# Side-chain swaps in a minibinder against a YkgJ family protein

A tyrosine sits in the middle of this site on a YkgJ family cysteine cluster protein from Planctomycetota. Around it lie tryptophans, cysteines and loops with exposed backbone. The starting design, an 80-residue minibinder, leaned on that tyrosine with its second and fourth helices.

Target sequence: MGQTPWYRDGLRFECTGCGDCCSGAPGYVWVDEAEIVALANEMQMTPEDFEQKFVRREGDGKSLTEYPDGDCIFLDPQSRKCTVYNARPTQCRTWPFWDSNLKRKKDWNETCRVCPGSGTGQLYSFEEIEIRRKSRSV

Starting binder: SPEDDVVDLLLEFFYANGVKHINMPQLVLIREFAKAAVKLGKSAKEAKEIVKETQKEMKEAGEVSFRALKEKLRELRAQQ

In silico complex, binder last:
């Protein structure tokens, strides 16, 4: 990083509760072992049972499964809220402030198209963004 | 970068083929495909050719979808 990041003055984000970031055709929600344990505890299951039921190996990582229509298994279709919100994986918890979303302004613009609350709402400082971006390489 | 180029090509392809909205997990899938294509291709030109062949295959099969892209990614990784 030889230059000051383009987002040094902060970026705005607000979760609108629309569920759009968890709906649609198949993709990936990456989880590590600690996140699997946290989700299993929230679901009152053993980590082994949780992994067998809700996790699939993909490449060199593990991802949550989805319904056949592509919705995240933990998206409540009525409320459109995450049923395990307090135990959300780091990928979900740190959205939209991922390294991949912040690489170029163009990437951030696509992020705003993906999630309607990106670019609006509360101002997150550079420091707050960096904590989230560094939590996991996404 | 070569990965950025592949991501941009895939985004444009899906929007051009009827997708109105791409969600967070789908964006991760596109980026994972880009990483795999660059790794297999060894050059920006070859990575783009891998993407174009994948796009052609999805159109010829009549299935332009993220499910199809996910299957193509699995095939691509198996070649490594």
């Amino acid at each position: 990083m030889g230059q000051t990041p383009w987002y040094r003055d902060g970026l705005r984000f607000e979760c609108t509760g629309c569920g759009d970031c968890c709906s649609g055709a198949p993709g990936y929600v990456w989880v590590d072992e600690a996140e699997i344990v946290a989700l299993a505890n929230e679901m009152q299951m053993t980590p082994e049972d949780f992994e067998q039921k809700f996790v699939r190996r993909e490449g060199d990582g593990k991802s949550l499964t989805e319904y056949p229509d592509g919705d995240c298994i933990f998206l409540d279709p009525q409320s459109r809220k995450c049923t395990v919100y307090n135990a959300r994986p780091t990928q979900c918890r740190t959205w939209p402030f991922w390294d991949s979303n912040l690489k170029r302004k163009k990437d951030w613009n696509e992020t705003c198209r993906v999630c309607p609350g990106s670019g609006t709402g509360q101002l997150y400082s550079f420091e707050e963004i960096e904590i989230r971006r560094k939590s996991r390489s996404v | 970068s070569p990965e950025d180029d592949v991501v941009d090509l895939l985004l444009e392809f899906f929007y051009a083929n009827g997708v109105k909205h791409i969600n967070m997990p789908q964006l991760v899938l596109i980026r994972e495909f880009a990483k795999a294509a660059v790794k297999l291709g060894k050059s920006a030109k070859e990575a783009k050719e891998i993407v174009k062949e994948t796009q052609k295959e999805m159109k010829e099969a009549g299935e332009v979808s993220f499910r199809a892209l996910k299957e193509k990614l699995r095939e691509l990784r198996a070649q490594q």

All structures and binding outcomes here were computed rather than measured. Each trial made one or more swaps in the running best, the top-ranked binder up to that point.

## Trial 1: D4S, M24W and K70M

The predicted consequence of D4S, M24W and K70M was preserved binding. In helix 2, the binder's Trp24 kept methionine's partners and also reached the target's Val29 and Gln91. Meanwhile, Ser4 and Met70 gave up salt bridges to the target's Lys103 and Glu66, respectively. Gains and losses may have cancelled, and the starting design remained the running best.

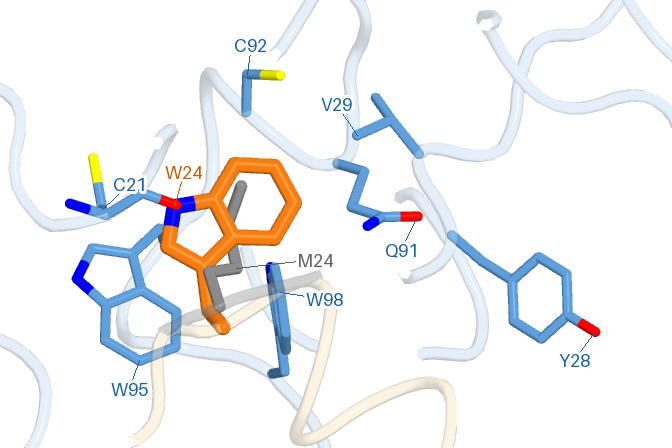
M24W near the target's Cys21, Trp95 and Trp98, with the old side chain gray, the new one orange and target residues blue. These views use one predicted model apiece and draw its polar contacts as dashes; only those that persist from model to model count as bonds in the text.

## Trial 2: K70S

With K70S, the binder was predicted to grip the target about the same. Lys70, in helix 4, had packed against the target's Tyr28, hydrogen-bonded to its Gly27 backbone and paired with its Glu66. Serine only grazed Tyr28, so the contacts do not explain the unchanged result. The swap was not kept.

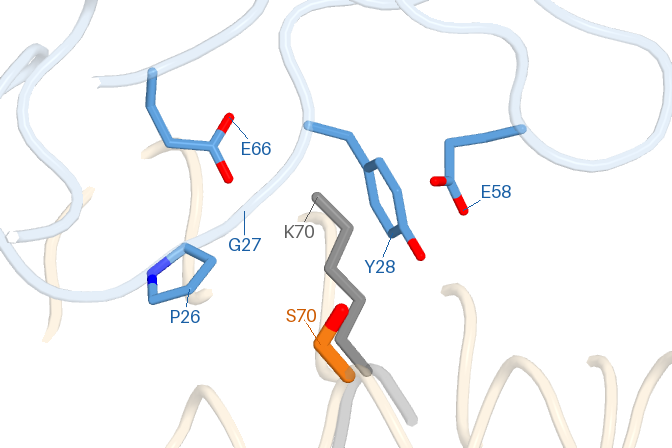
K70S beside the target's Gly27, Tyr28 and Glu66.

## Trial 3: N23M

N23M on the binder left computed binding flat against the running best. This loop asparagine had touched the target's Cys21 and hydrogen-bonded to its Ser23 backbone. Methionine instead lay against the target's Asp20 and Ser23, perhaps an even trade, and asparagine stayed.

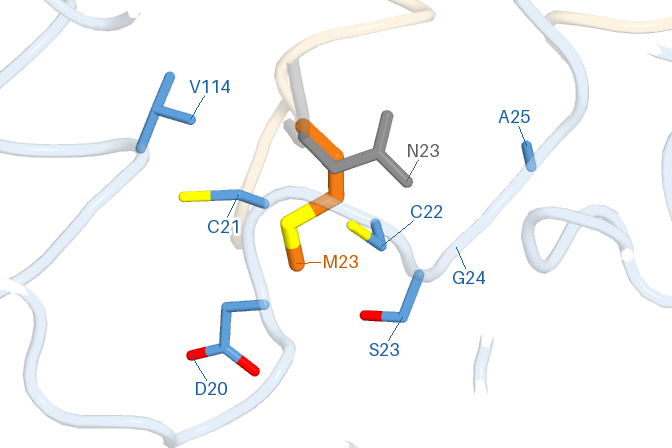
N23M near the target's Asp20, Cys21 and Ser23.

## Trial 4: F66P

Our model suggested that F66P enhanced recognition of the target. Both phenylalanine and proline rested on the target's Ala25 from helix 4, while the binder's Lys70 gained contact with the target's Pro26. A compact, rigid proline may have helped the helix settle against this loop, though the contacts changed too little to say. This became the running best.

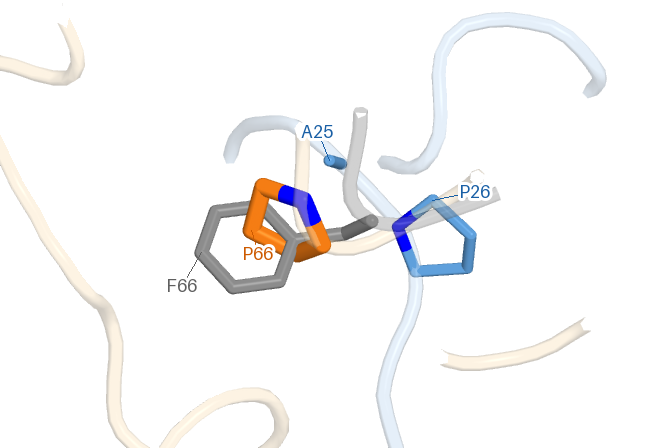
F66P next to the target's Ala25 and Pro26.

## Trial 5: R74K

The model suggested that R74K left affinity for the target lower than before. Arg74, in helix 4, had formed a salt bridge with the target's Glu58, whereas lysine found no lasting partner. Since both are positive, arginine's longer reach and broader tip probably mattered. Arginine stayed.

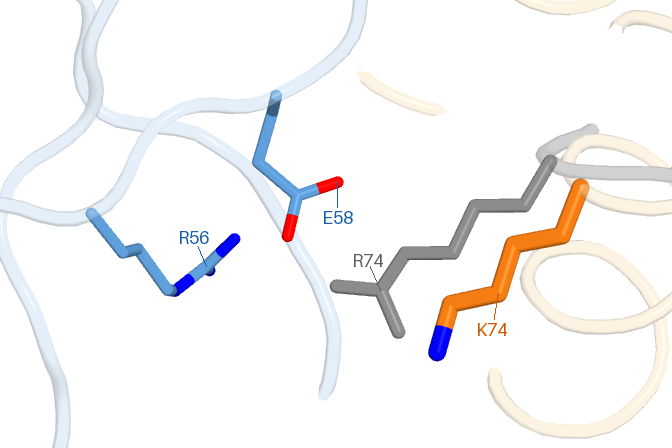
R74K near the target's Arg56 and Glu58.

## Trial 6: L11K, M24F and L29T

The predicted consequence of L11K, M24F and L29T was greatly weakened binding. The binder's Leu11 had touched the target's Glu110, Met24 had nestled among its cysteines and tryptophans, and Leu29 had covered its Gly27 and Tyr28. The variant could not be placed reliably on the target, so there were no new contacts to interpret and no single swap to blame. All were dropped.

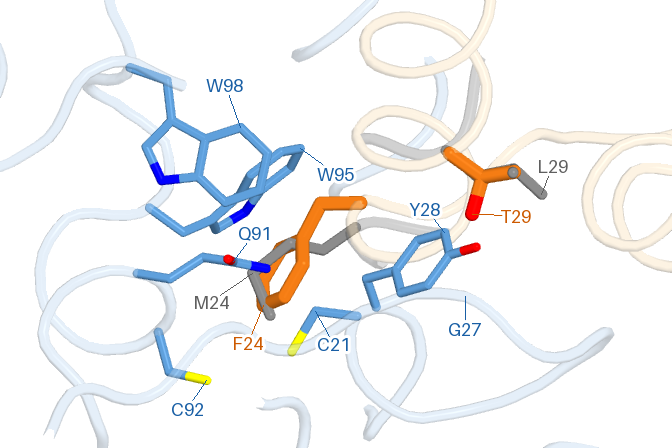
M24F and L29T with the target's Tyr28, Trp95 and Trp98.

## Trial 7: P25R

With P25R, the binder was predicted to grip the target better. Proline, in helix 2, had lain along the target's Gly27, Tyr28 and Val29, with a backbone hydrogen bond to Tyr28. Arginine kept all that and added hydrogen bonds to the backbone of the target's Cys22 and Gly70, plus a salt bridge to its Glu66.

Loops often leave backbone carbonyls free, which probably suited a long side chain tipped with hydrogen-bond donors. P25R joined F66P in the running best.

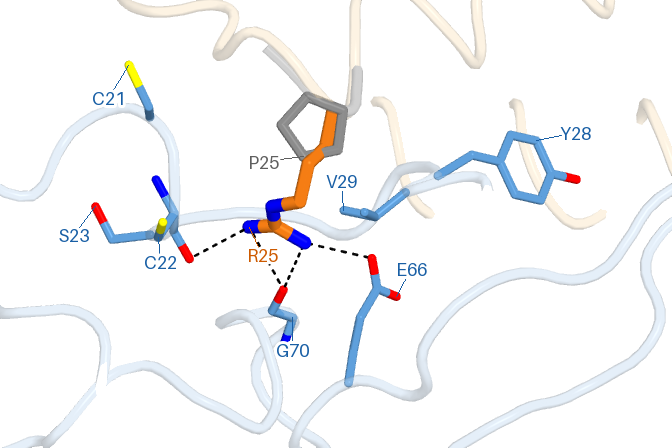
P25R among the target's Cys22, Tyr28, Glu66 and Gly70.

## Trial 8: N23S

N23S on the binder left predicted binding level with the running best. The shorter serine lost asparagine's hydrogen bond to the target's Ser23 and only brushed that loop. A new bond from the binder's His21 to the target's Asp20 backbone may have compensated. The swap was set aside.

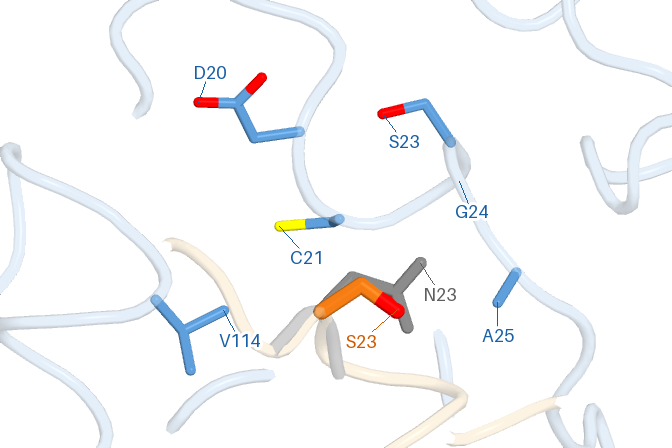
N23S beside the target's Asp20, Cys21 and Ser23.

## Trial 9: D8A

Our model suggested that D8A did not appreciably affect recognition of the target. Asp8, in helix 1, had formed salt bridges with the target's Arg104 and Lys106, and alanine made no stable contact. Water competes for exposed charges, which may explain why these pairs were dispensable. The running best was unchanged.

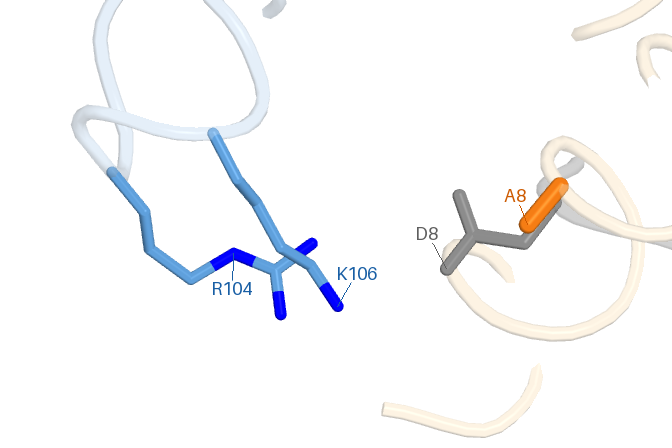
D8A near the target's Arg104 and Lys106.

## Trial 10: L11K, Y15R and R25G

The model suggested that L11K, Y15R and R25G left affinity far lower than before. In helix 1, Lys11 only skimmed the target's Glu110, while Arg15 traded tyrosine's packing and hydrogen bond for a salt bridge to that glutamate. Gly25 lost arginine's whole network and may also have loosened helix 2. That was a plausible cause, but the swaps came together, and none was kept.

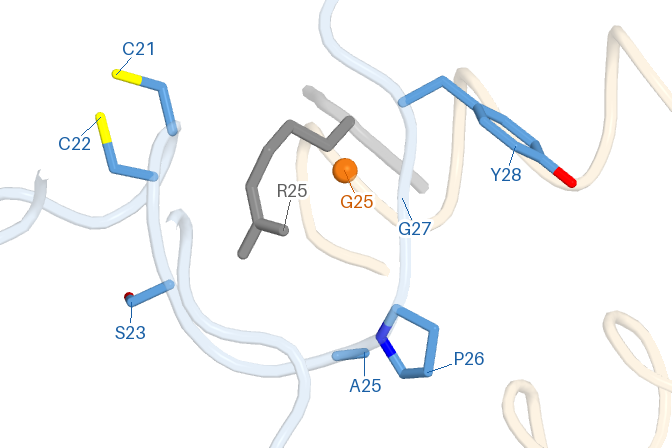
R25G beside the target's Cys21, Cys22, Gly27 and Tyr28.

## Trial 11: V28I

The predicted consequence of V28I was weakened binding. Val28, in helix 2, had fitted against the target's Tyr28, Trp30 and Trp98. Isoleucine kept those partners and also reached the target's Gln91 and Val138. More contact need not mean a better fit: the extra carbon may have crowded an already snug aromatic patch. Valine stayed.

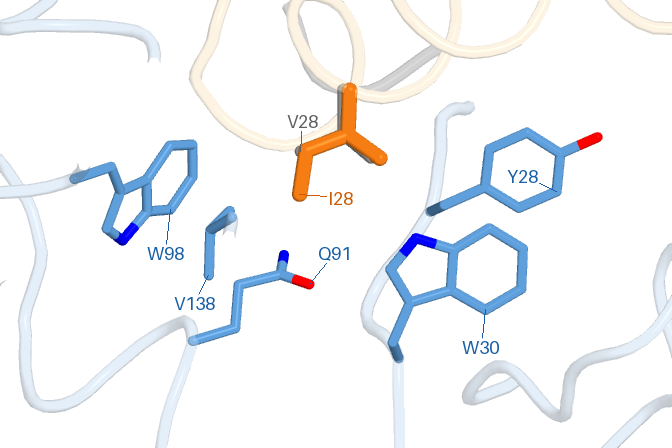
V28I among the target's Tyr28, Trp30 and Trp98.

## Trial 12: H21Y, I22F and R25M

With H21Y, I22F and R25M, the binder was predicted to grip the target worse. In the binder's loop, Tyr21 added contact with the target's Arg113, while Phe22, like isoleucine, hardly reached its Val114. Met25 preserved arginine's packing but lost its side-chain hydrogen bonds and salt bridge. This hinted that the polar tip mattered, though the loop swaps may have contributed. The variant was dropped.

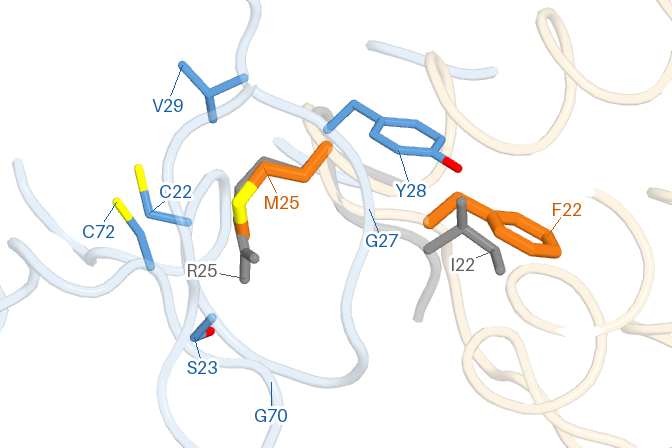
R25M and I22F with the target's Cys22, Tyr28, Gly70 and Cys72.

## Trial 13: R77H

R77H on the binder left computed binding flat against the running best. Arginine and histidine both rested on the target's Gly59 from the far end of helix 4. That simple contact apparently did not need arginine, and the swap was not carried forward.

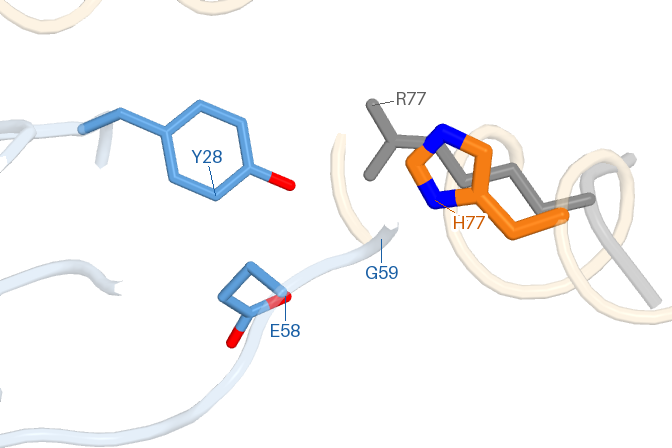
R77H near the target's Glu58 and Gly59.

## Trial 14: K20N, R31M and K70R

Our model suggested that K20N, R31M and K70R enhanced recognition of the target. In the binder's loop, Asn20 just brushed the target's Arg113, where lysine had made no lasting contact. In helix 2, Met31 gave up arginine's hydrogen bonds to the target's Ser100 and Asn101 but gained nonpolar packing against its Trp98 and Val138.

Arg70 kept lysine's contacts with the target's Pro26, Gly27, Tyr28 and Glu66, although it came near the like charge of the target's Arg56. The new nonpolar packing may have helped, but no swap was tested alone. All three entered the running best.

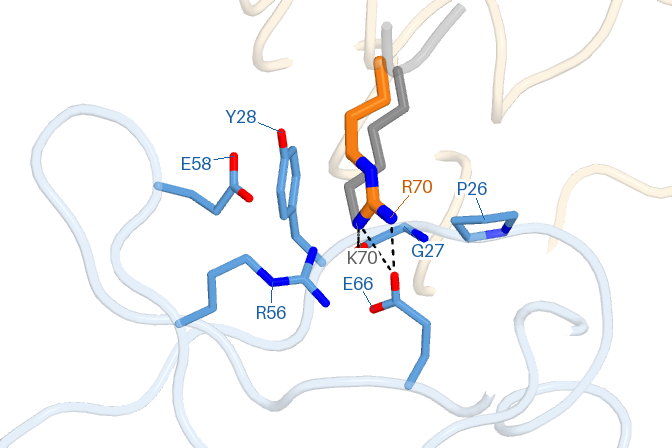
K70R beside the target's Tyr28, Arg56 and Glu66.

## Trial 15: R70V

The model suggested that R70V left affinity far lower than before. Valine lost the hydrogen bond to the target's Gly27 and the salt bridge to its Glu66, and scarcely reached its Pro26 and Tyr28. The binder's Glu32 also slipped off Tyr28.

Serine had shed similar contacts without penalty in trial 2, so lost reach cannot be the whole explanation. Valine's branched shape suits helices poorly, or the intervening swaps may have made this position more important. Arginine stayed.

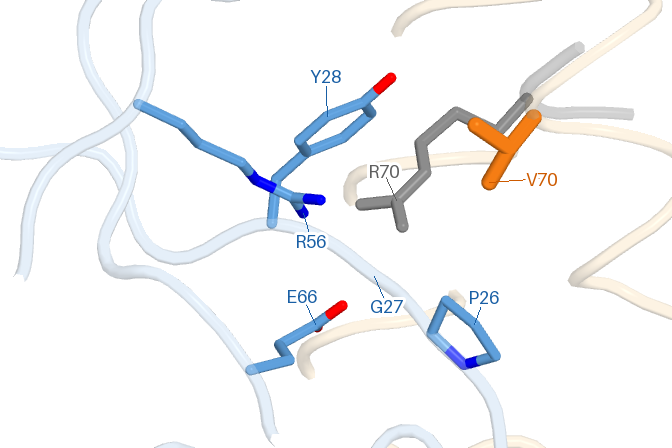
R70V near the target's Pro26, Gly27, Tyr28 and Glu66.

## Trial 16: R25S

The predicted consequence of R25S was greatly weakened binding. In the running best, Arg25 hydrogen-bonded to the backbone of the target's Cys21, Cys22, Ser23, Ala25 and Gly70. Serine kept the main-chain bond to the target's Tyr28 and some packing, but was too short to sustain that network. This lone swap supported the inference that arginine anchored the binder here, and it was not kept.

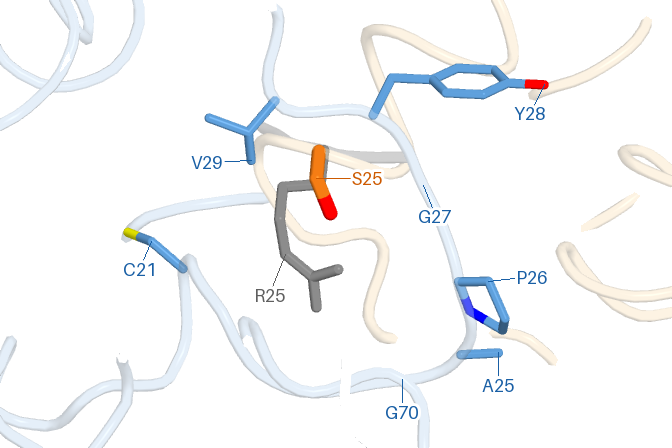
R25S among the target's Cys21, Ala25, Tyr28 and Gly70.

## The overall best: K20N, P25R, R31M, F66P and K70R

The design from trial 14 ranked highest, with a confidently modelled interface and predicted binding far better than the start's.

Final binder: SPEDDVVDLLLEFFYANGVNHINMRQLVLIMEFAKAAVKLGKSAKEAKEIVKETQKEMKEAGEVSPRALREKLRELRAQQ

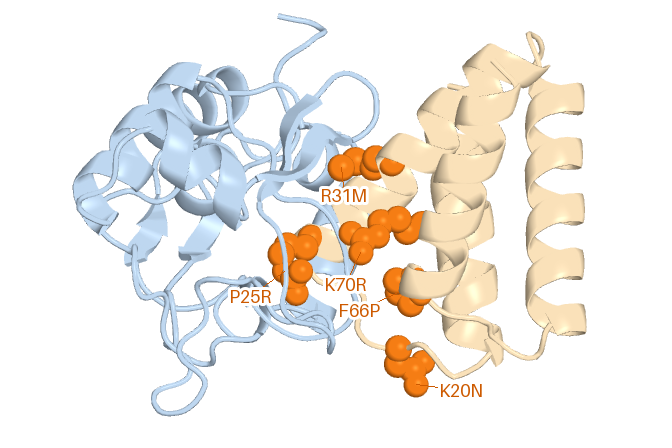
The final complex, with the target pale blue, the binder pale orange and side chains that differ from the start as orange spheres.

## What this target wants from a binder

The predictions favored an interface carried by helices 2 and 4 around the target's Tyr28. The clearest preference was for arginine at binder position 25, long enough to hydrogen-bond to the target's loop backbone. Nearby, the best design met the target's tryptophans with nonpolar Met24, Val28 and Met31, though only position 28 was tested alone. On helix 4, the predictions favored proline at 66 and arginines at 70 and 74, the latter pair facing the target's Glu66 and Glu58.

Binder positions 8, 23 and 77 tolerated the swaps tried. The predictions argued against a small residue in place of Arg25, valine at 70, lysine at 74 and even the modest extra bulk of isoleucine at 28.